# Mutating a nanobody against an Aspergillus heterokaryon incompatibility protein

The target is a heterokaryon incompatibility protein from Aspergillus subgen. Circumdati.

Target sequence: MDLPRYRYEPLSEPSDIRVIELGTNKERIEAYISHVSISNSSFQALSYTWGNQEQANEAIILDEHGSSIGSIPLTKNLSDALGNLRDARELKSKVLWIDQICINQLDEKEKSHQAAMMKDIYSCAKQVITYLGPVVVPKEKR

Starting nanobody, numbered sequentially along the chain: DVQLQASGGGSVQAGGSLRLSCVASQNPLEDMVVGWYRQVPGSQRERVALIHYDAKLYAGSVEGRFTISRDNAKNSIYLQMNNLKPEDSAVYYCRARDDNIYWGQGTQVTVSS

Predicted complex (target, then binder):
Amino acid sequence: MDLPRYRYEPLSEPSDIRVIELGTNKERIEAYISHVSISNSSFQALSYTWGNQEQANEAIILDEHGSSIGSIPLTKNLSDALGNLRDARELKSKVLWIDQICINQLDEKEKSHQAAMMKDIYSCAKQVITYLGPVVVPKEKR
Amino acid sequence: DVQLQASGGGSVQAGGSLRLSCVASQNPLEDMVVGWYRQVPGSQRERVALIHYDAKLYAGSVEGRFTISRDNAKNSIYLQMNNLKPEDSAVYYCRARDDNIYWGQGTQVTVSS
């Protein structure tokens, strides 16, 4: 049975955002989605070039019990970025804000509100991780 | 087979404070994603707070009032709950996750008006 597209639940508070926690499964991109307060939470924000818009993969969303509850399509650039971040040893916490995933792109009211918050989101992030797209740095020591 | 024991619940008047503790036996919590969830009867469990290394997440409903912290030497995670409101009344559960998911037993928090 095919896994349906993830159905977003509405954000409850004006200062709420979504973040993801990357799972550890190396065979596919798995993530947990949480609604959190922007002002008291620490997370990392991903900055990436949109590059190739072609859909290349999907993120499998898990519930708090580990069950698959939906999928979110990923562009190739984002899929590559998430795979690299999941596997990166130097990045201990995999809690991320990513506009393509964390904003319900089909909800125009939410989109407008979250777009107005983006400066605050990047300012509140503990770190902004920049992914430079398809150029892969050779890993000679790894 | 991580066993989680939550404690620190109780009754308090609105505006009061409580501190929840979650202690793991056997396995270290240091590398796990650990969080606090709460549930009122007839509702789904709501994530309240989560800690993983230096990342801390809080639900908007507890913004500025709750603080999650970790003490790796005691293999413990804490939830400091300040300025409690009647709507914070619930059974609170701690949860730890690595490749598997582990739940503690609940501890009741009751906030009276």

All structures and outcomes here are computed predictions, untested by experiment.

## CDR2 and CDR3 contacts

Step 1. In the binder's CDR3, Arg97 forms a salt bridge with target Glu21 and rests against Tyr32. Does Arg97 to Phe improve, impair or maintain binding?

Result: Predicted binding is greatly impaired, so the starting design remains the reference, the best so far. No reliable pose emerges, plausibly because phenylalanine cannot pair with Glu21's charge.

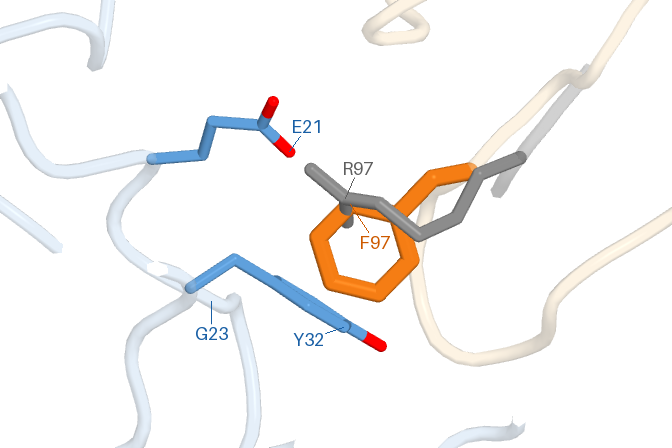
Arg97 to Phe, with the old side chain gray, the new one orange, and target Glu21, Gly23 and Tyr32 blue. These views use one predicted model apiece and draw its polar contacts as dashes; the discussion ignores those that don't recur across predictions.

Step 2. In CDR2, binder Tyr58 touches target Asn40 and makes backbone hydrogen bonds with Ser37 and Ser41. Does Tyr58 to Leu undermine what the reference does well?

Result: No, it is predicted to keep pace, but is not adopted. Leucine preserves these contacts, suggesting the ring is dispensable. Elsewhere, binder Arg47 loses its salt bridge to target Glu21.

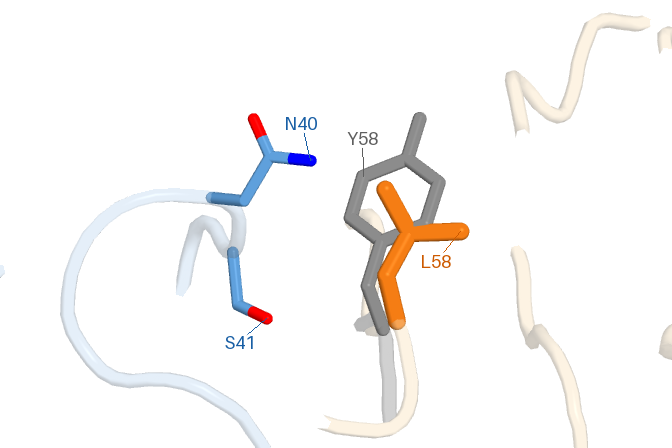
Tyr58 to Leu beside target Asn40 and Ser41.

Step 3. Binder Lys56, in CDR2, bonds backbone to backbone with target Ser42, while Arg97 pairs with Glu21. Do Lys56 to His and Arg97 to Val reduce the binder's hold?

Result: Yes, the predicted hold is reduced. His56 keeps that bond, but Val97 only grazes target Glu21 and Tyr32. The missing salt bridge may outweigh new contacts from binder Val33 and His52 to target Glu21 and Ser93, respectively.

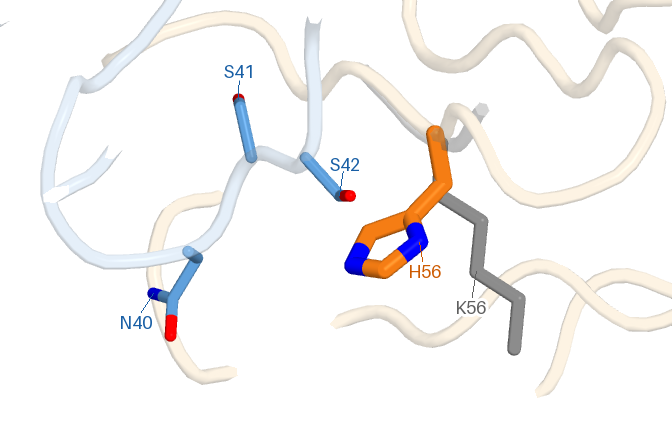
Lys56 to His beside target Asn40, Ser41 and Ser42.

Step 4. Binder Ile101, in CDR3, lies against target His65. Should you expect Ile101 to Tyr to boost binding?

Result: No, expect a decline. Tyrosine hydrogen-bonds to target Tyr32 and touches Tyr32, His65 and Gly66, so the contacts do not explain the loss.

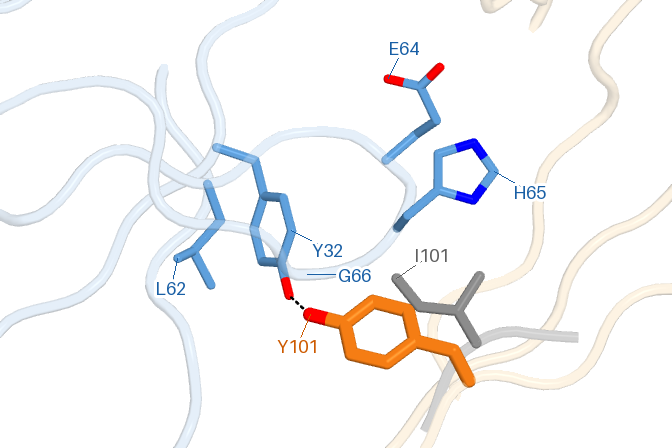
Ile101 to Tyr among target Tyr32, Leu62, Glu64, His65 and Gly66.

Step 5. Binder Lys56 bonds with target Ser42, and Arg97 meets Glu21 and Tyr32. Are Lys56 to Leu and Arg97 to Ile bad news for binding?

Result: Yes, predicted binding suffers badly, and the binder cannot be placed reliably. Losing arginine is a likely cause, though the mutations are not separated.

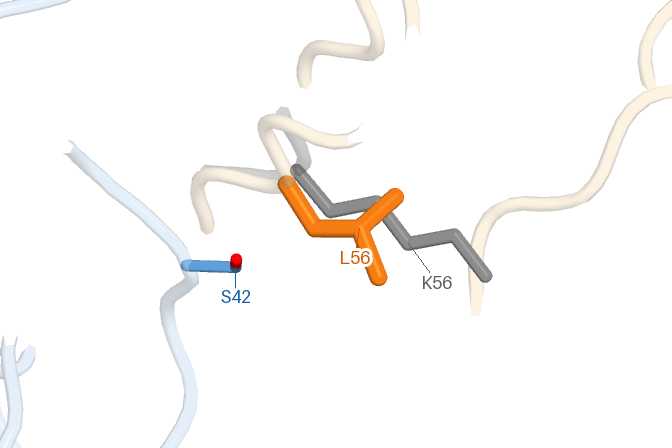
Lys56 to Leu beside target Ser42.

Step 6. Binder Tyr53, in CDR2, leans on target Lys92. Does Tyr53 to Phe strengthen or weaken the complex?

Result: It is predicted to do neither, and the reference stands. The ring still meets Lys92, so the hydroxyl seems unimportant. Binder Arg47 again loses its salt bridge without evident cost.

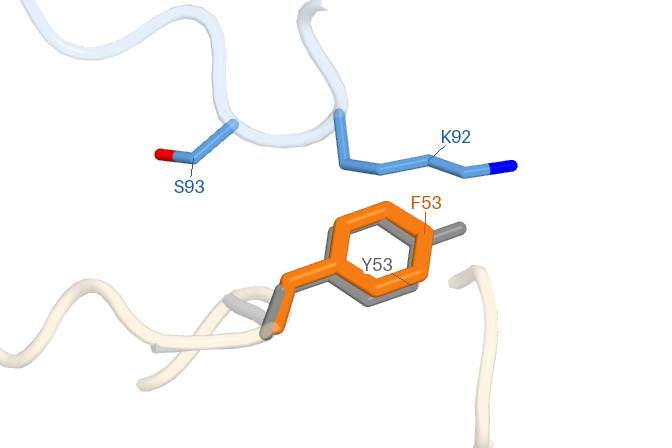
Tyr53 to Phe beside target Lys92 and Ser93.

Step 7. In CDR3, binder Asp99 hydrogen-bonds to target Thr24, near Arg97's salt bridge. Do Arg97 to His and Asp99 to Asn improve, impair or maintain binding?

Result: They severely impair predicted binding, leaving the pose uncertain. Both replacements are polar but largely uncharged, which suggests polarity alone is insufficient here.

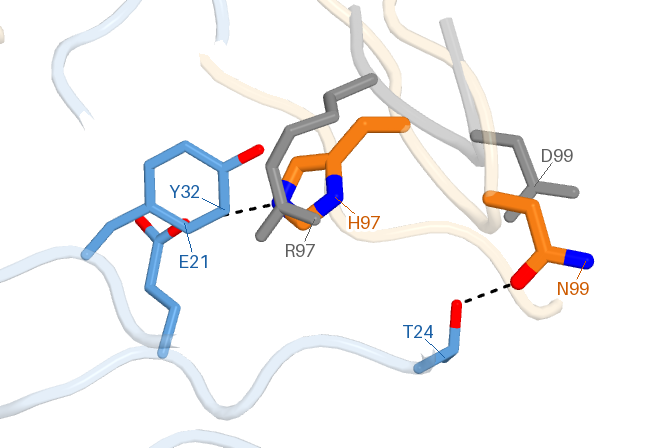
Arg97 to His and Asp99 to Asn near target Glu21, Thr24 and Tyr32.

Step 8. Binder Tyr53 touches target Lys92, and Asp99 bonds to Thr24. Do Tyr53 to Phe and Asp99 to Leu undermine the reference?

Result: Yes, predicted binding falls sharply, with no trustworthy pose. Phe53 alone is tolerated, so suspicion falls on Leu99, whose side chain cannot hydrogen-bond.

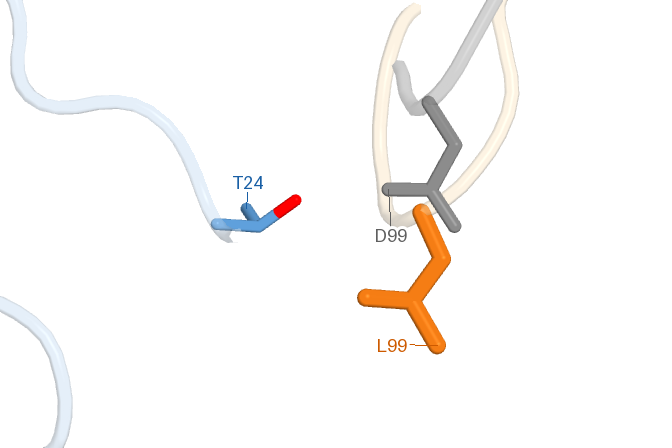
Asp99 to Leu beside target Thr24.

## CDR2 near target Ser93 and Lys126

Step 9. Binder Asp54 makes a salt bridge with target Lys126 and a backbone hydrogen bond with Ser42. Does Asp54 to Asn loosen the binder's hold?

Result: No, the predicted hold is about the same, and Asp54 stays. Asparagine keeps the backbone bond, while the salt bridges at binder positions 54 and 47 disappear. Neither seems essential, perhaps because water competes for these charges.

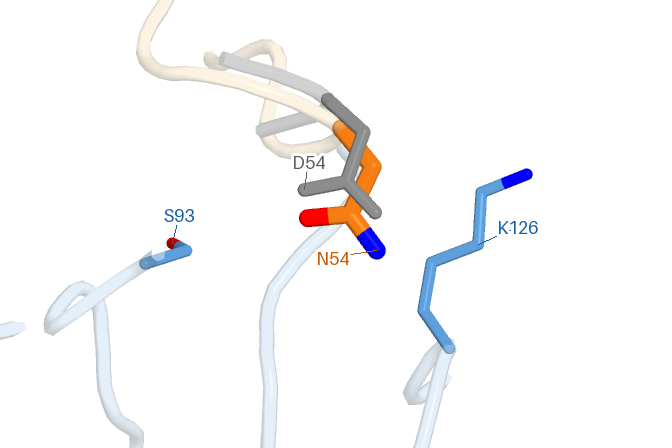
Asp54 to Asn beside target Ser93 and Lys126.

Step 10. Binder Ala55 sits against target Val95. Should you expect Ala55 to Ser to boost binding?

Result: Yes, a boost is predicted, and Ser55 enters the reference. Serine keeps the Val95 contact and hydrogen-bonds to target Ser93. Its small hydroxyl probably reaches this polar partner without disturbing the fit.

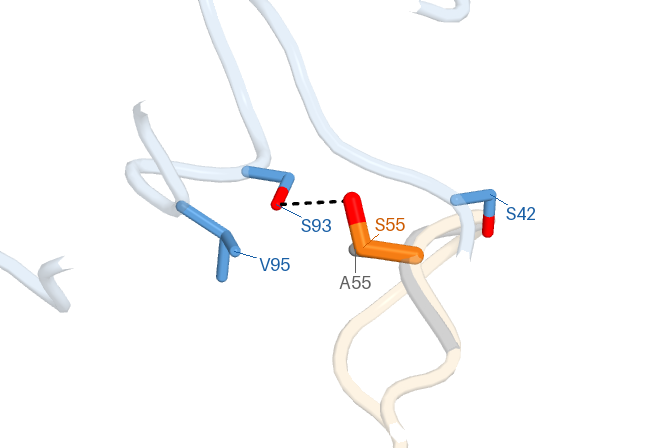
Ala55 to Ser among target Ser42, Ser93 and Val95.

## Contacts across the binding loops

Step 11. Binder Asp54 pairs with target Lys126, and Arg97 with target Glu21. Are Asp54 to Ser and Arg97 to Lys bad news for binding?

Result: Yes, predicted binding suffers greatly, and no dependable pose is found. Lysine keeps the charge but may lack arginine's reach and bonding geometry. Ser54 could also contribute.

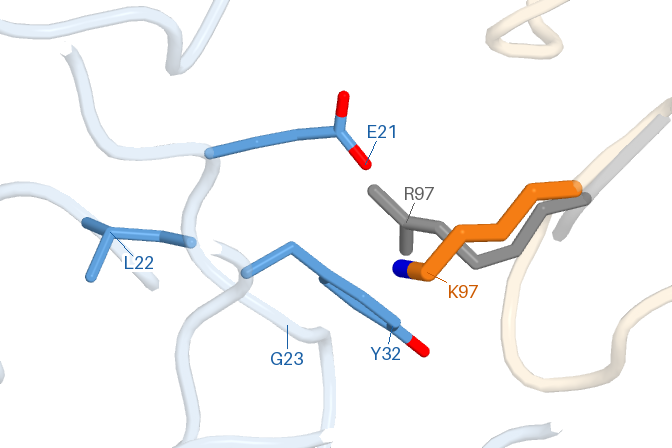
Arg97 to Lys, laid onto the earlier design's pose, near target Glu21, Leu22, Gly23 and Tyr32.

Step 12. Binder Tyr58 touches target Asn40 and makes backbone bonds with Ser37 and Ser41. Does Tyr58 to Trp strengthen or weaken the complex?

Result: It weakens the modelled complex. Tryptophan keeps those contacts and also presses against Ser41. Its bulk may be awkward, but the contacts show no clear cause.

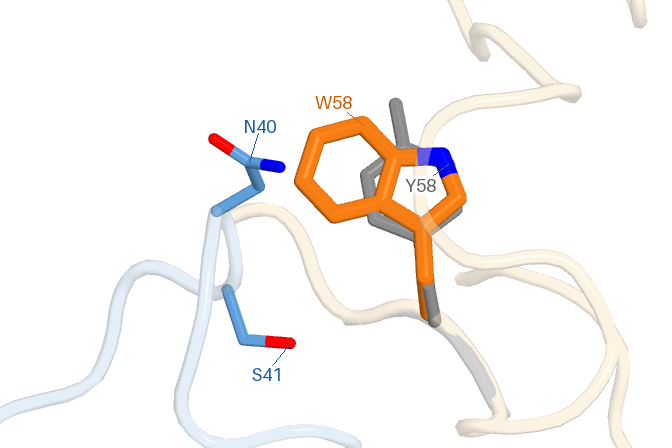
Tyr58 to Trp beside target Asn40 and Ser41.

Step 13. Binder Arg97 still meets target Glu21 and Tyr32. With Ser55 now present, does Arg97 to Phe improve, impair or maintain binding?

Result: It impairs predicted binding. The pose shifts, setting Phe97 against target Glu21, Leu22, Gly23 and Leu62. Binder Tyr37 trades target Glu64 for Glu21, and CDR2 loses contacts with Lys92 and Ser42. The new contacts apparently cannot replace the salt bridge, which may help orient the binder.

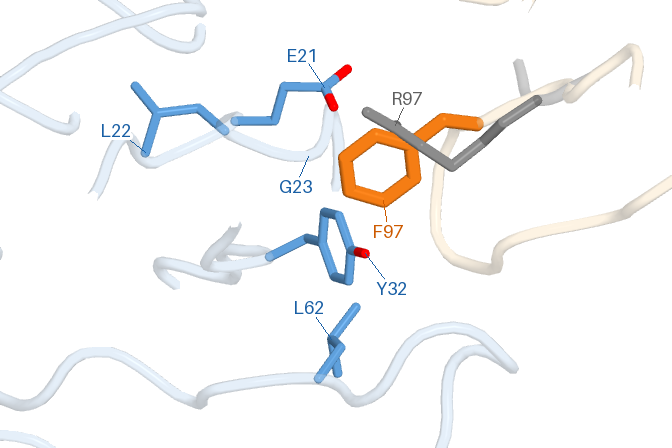
Arg97 to Phe among target Glu21, Leu22, Gly23, Tyr32 and Leu62.

Step 14. Binder Asp99 hydrogen-bonds to Thr24 in a target loop. Does Asp99 to Leu alone undermine the reference?

Result: Yes, predicted binding drops steeply, and the pose is unresolved. This isolates the mutation suspected in step 8 and suggests that Thr24 needs a polar partner.

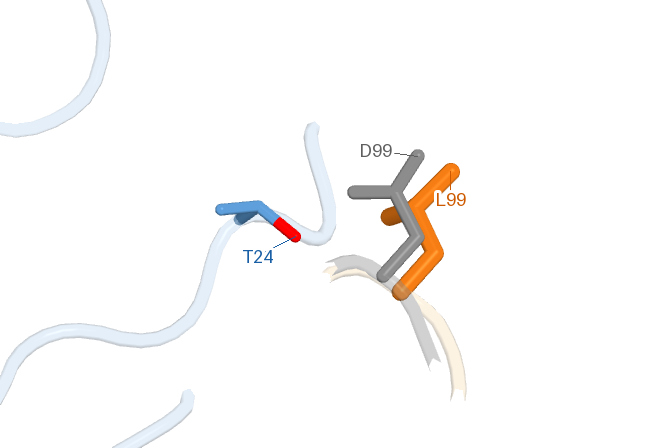
Asp99 to Leu next to target Thr24.

Step 15. Binder Val33, in CDR1, just brushes target Glu21, while Ile101 rests on His65. Do Val33 to Thr and Ile101 to Leu reduce the binder's hold?

Result: Yes, the predicted hold is greatly reduced. Thr33 hydrogen-bonds to Glu21 and Leu101 still touches His65, but binder Trp103 loses contact with target Glu64 and His65. That loss may be responsible, and either mutation could cause it.

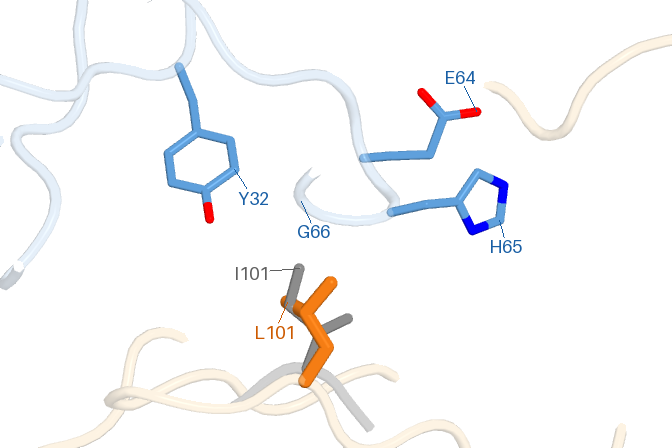
Ile101 to Leu among target Tyr32, Glu64, His65 and Gly66.

Step 16. Binder His52, in CDR2, only skims target Lys92, Ser93 and Lys94, while Lys56 bonds with Ser42. Should you expect His52 to Gln and Lys56 to Ile to boost binding?

Result: Yes, a boost is predicted, and both enter the reference. Gln52 settles against Ser93 and hydrogen-bonds to the Lys94 backbone, while Ile56 retains the backbone pairing with Ser42. Glutamine's flexible amide plausibly suits this loop, but neither mutation is tested alone.

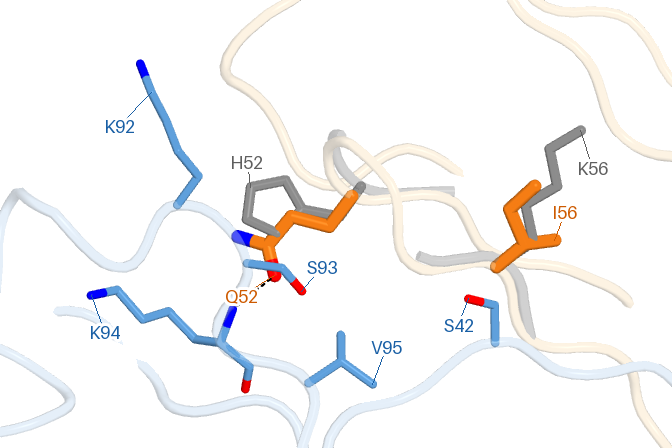
His52 to Gln and Lys56 to Ile near target Ser42, Lys92, Ser93, Lys94 and Val95.

Step 17. In CDR3, binder Arg95 touches target Glu64 and bonds to its backbone, while Arg97 pairs with Glu21. Are Arg95 to Lys and Arg97 to Asn bad news for binding?

Result: Yes, predicted binding suffers heavily, with no convincing pose. This fits the other losses of Arg97, although the share due to Lys95 is unknown.

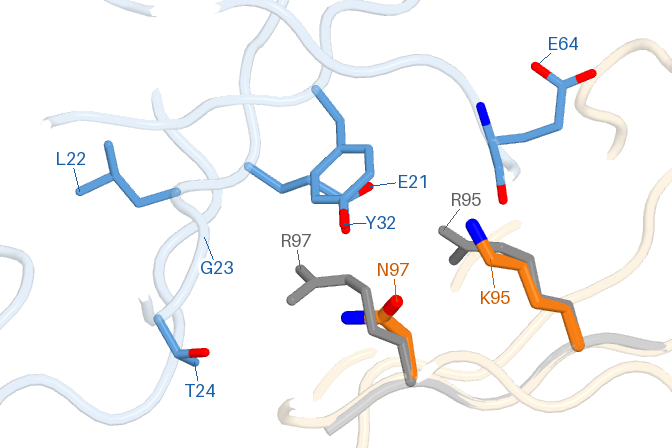
Arg95 to Lys and Arg97 to Asn, laid onto the earlier design's pose, near target Glu21, Thr24, Tyr32 and Glu64.

## The whole interface

The best design carries His52 to Gln, Ala55 to Ser and Lys56 to Ile. It is predicted to bind far better than the start, and its interface is modelled with confidence.

Final sequence: DVQLQASGGGSVQAGGSLRLSCVASQNPLEDMVVGWYRQVPGSQRERVALIQYDSILYAGSVEGRFTISRDNAKNSIYLQMNNLKPEDSAVYYCRARDDNIYWGQGTQVTVSS

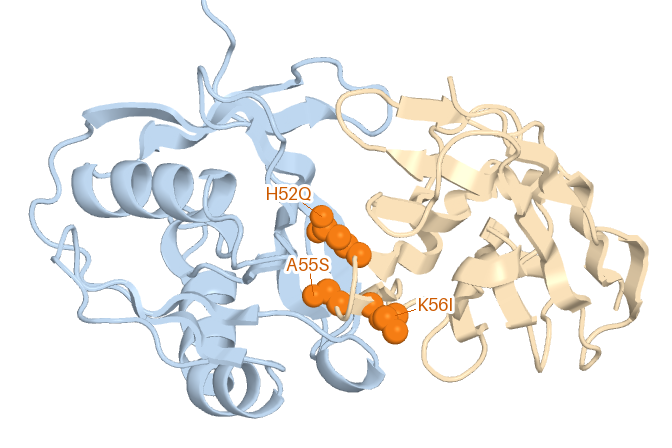
The final complex, with the target pale blue, the binder pale orange and the mutated side chains as orange spheres.

In CDR3, the predictions favor Arg97 facing target Glu21 and Tyr32, and Asp99 facing Thr24. Every variant replacing either fares worse. They also favor keeping binder Ile101 against target His65 and framework Trp103 against Glu64 and His65. Binder Tyr37 and Arg95 touch Glu64 too, though their individual value is untested.

In CDR2, the predictions favor polar groups that reach target Ser93 and Lys94: a small hydroxyl at binder position 55, and glutamine at 52, in company with Ile56. Positions 56 and 58 pair with the target through their backbones and allow some side-chain variation. Between them, binder Leu57, never mutated, covers the hydrophobic target residues Val19, Val36 and Val95. The binder's Tyr53 hydroxyl, Asp54 charge and Tyr58 ring each appear optional.

The predictions argue against leucine at 99, tryptophan at 58, tyrosine at 101, and Thr33 combined with Leu101. Several of these add contacts yet fare worse, so a new contact alone is no sign of a better design.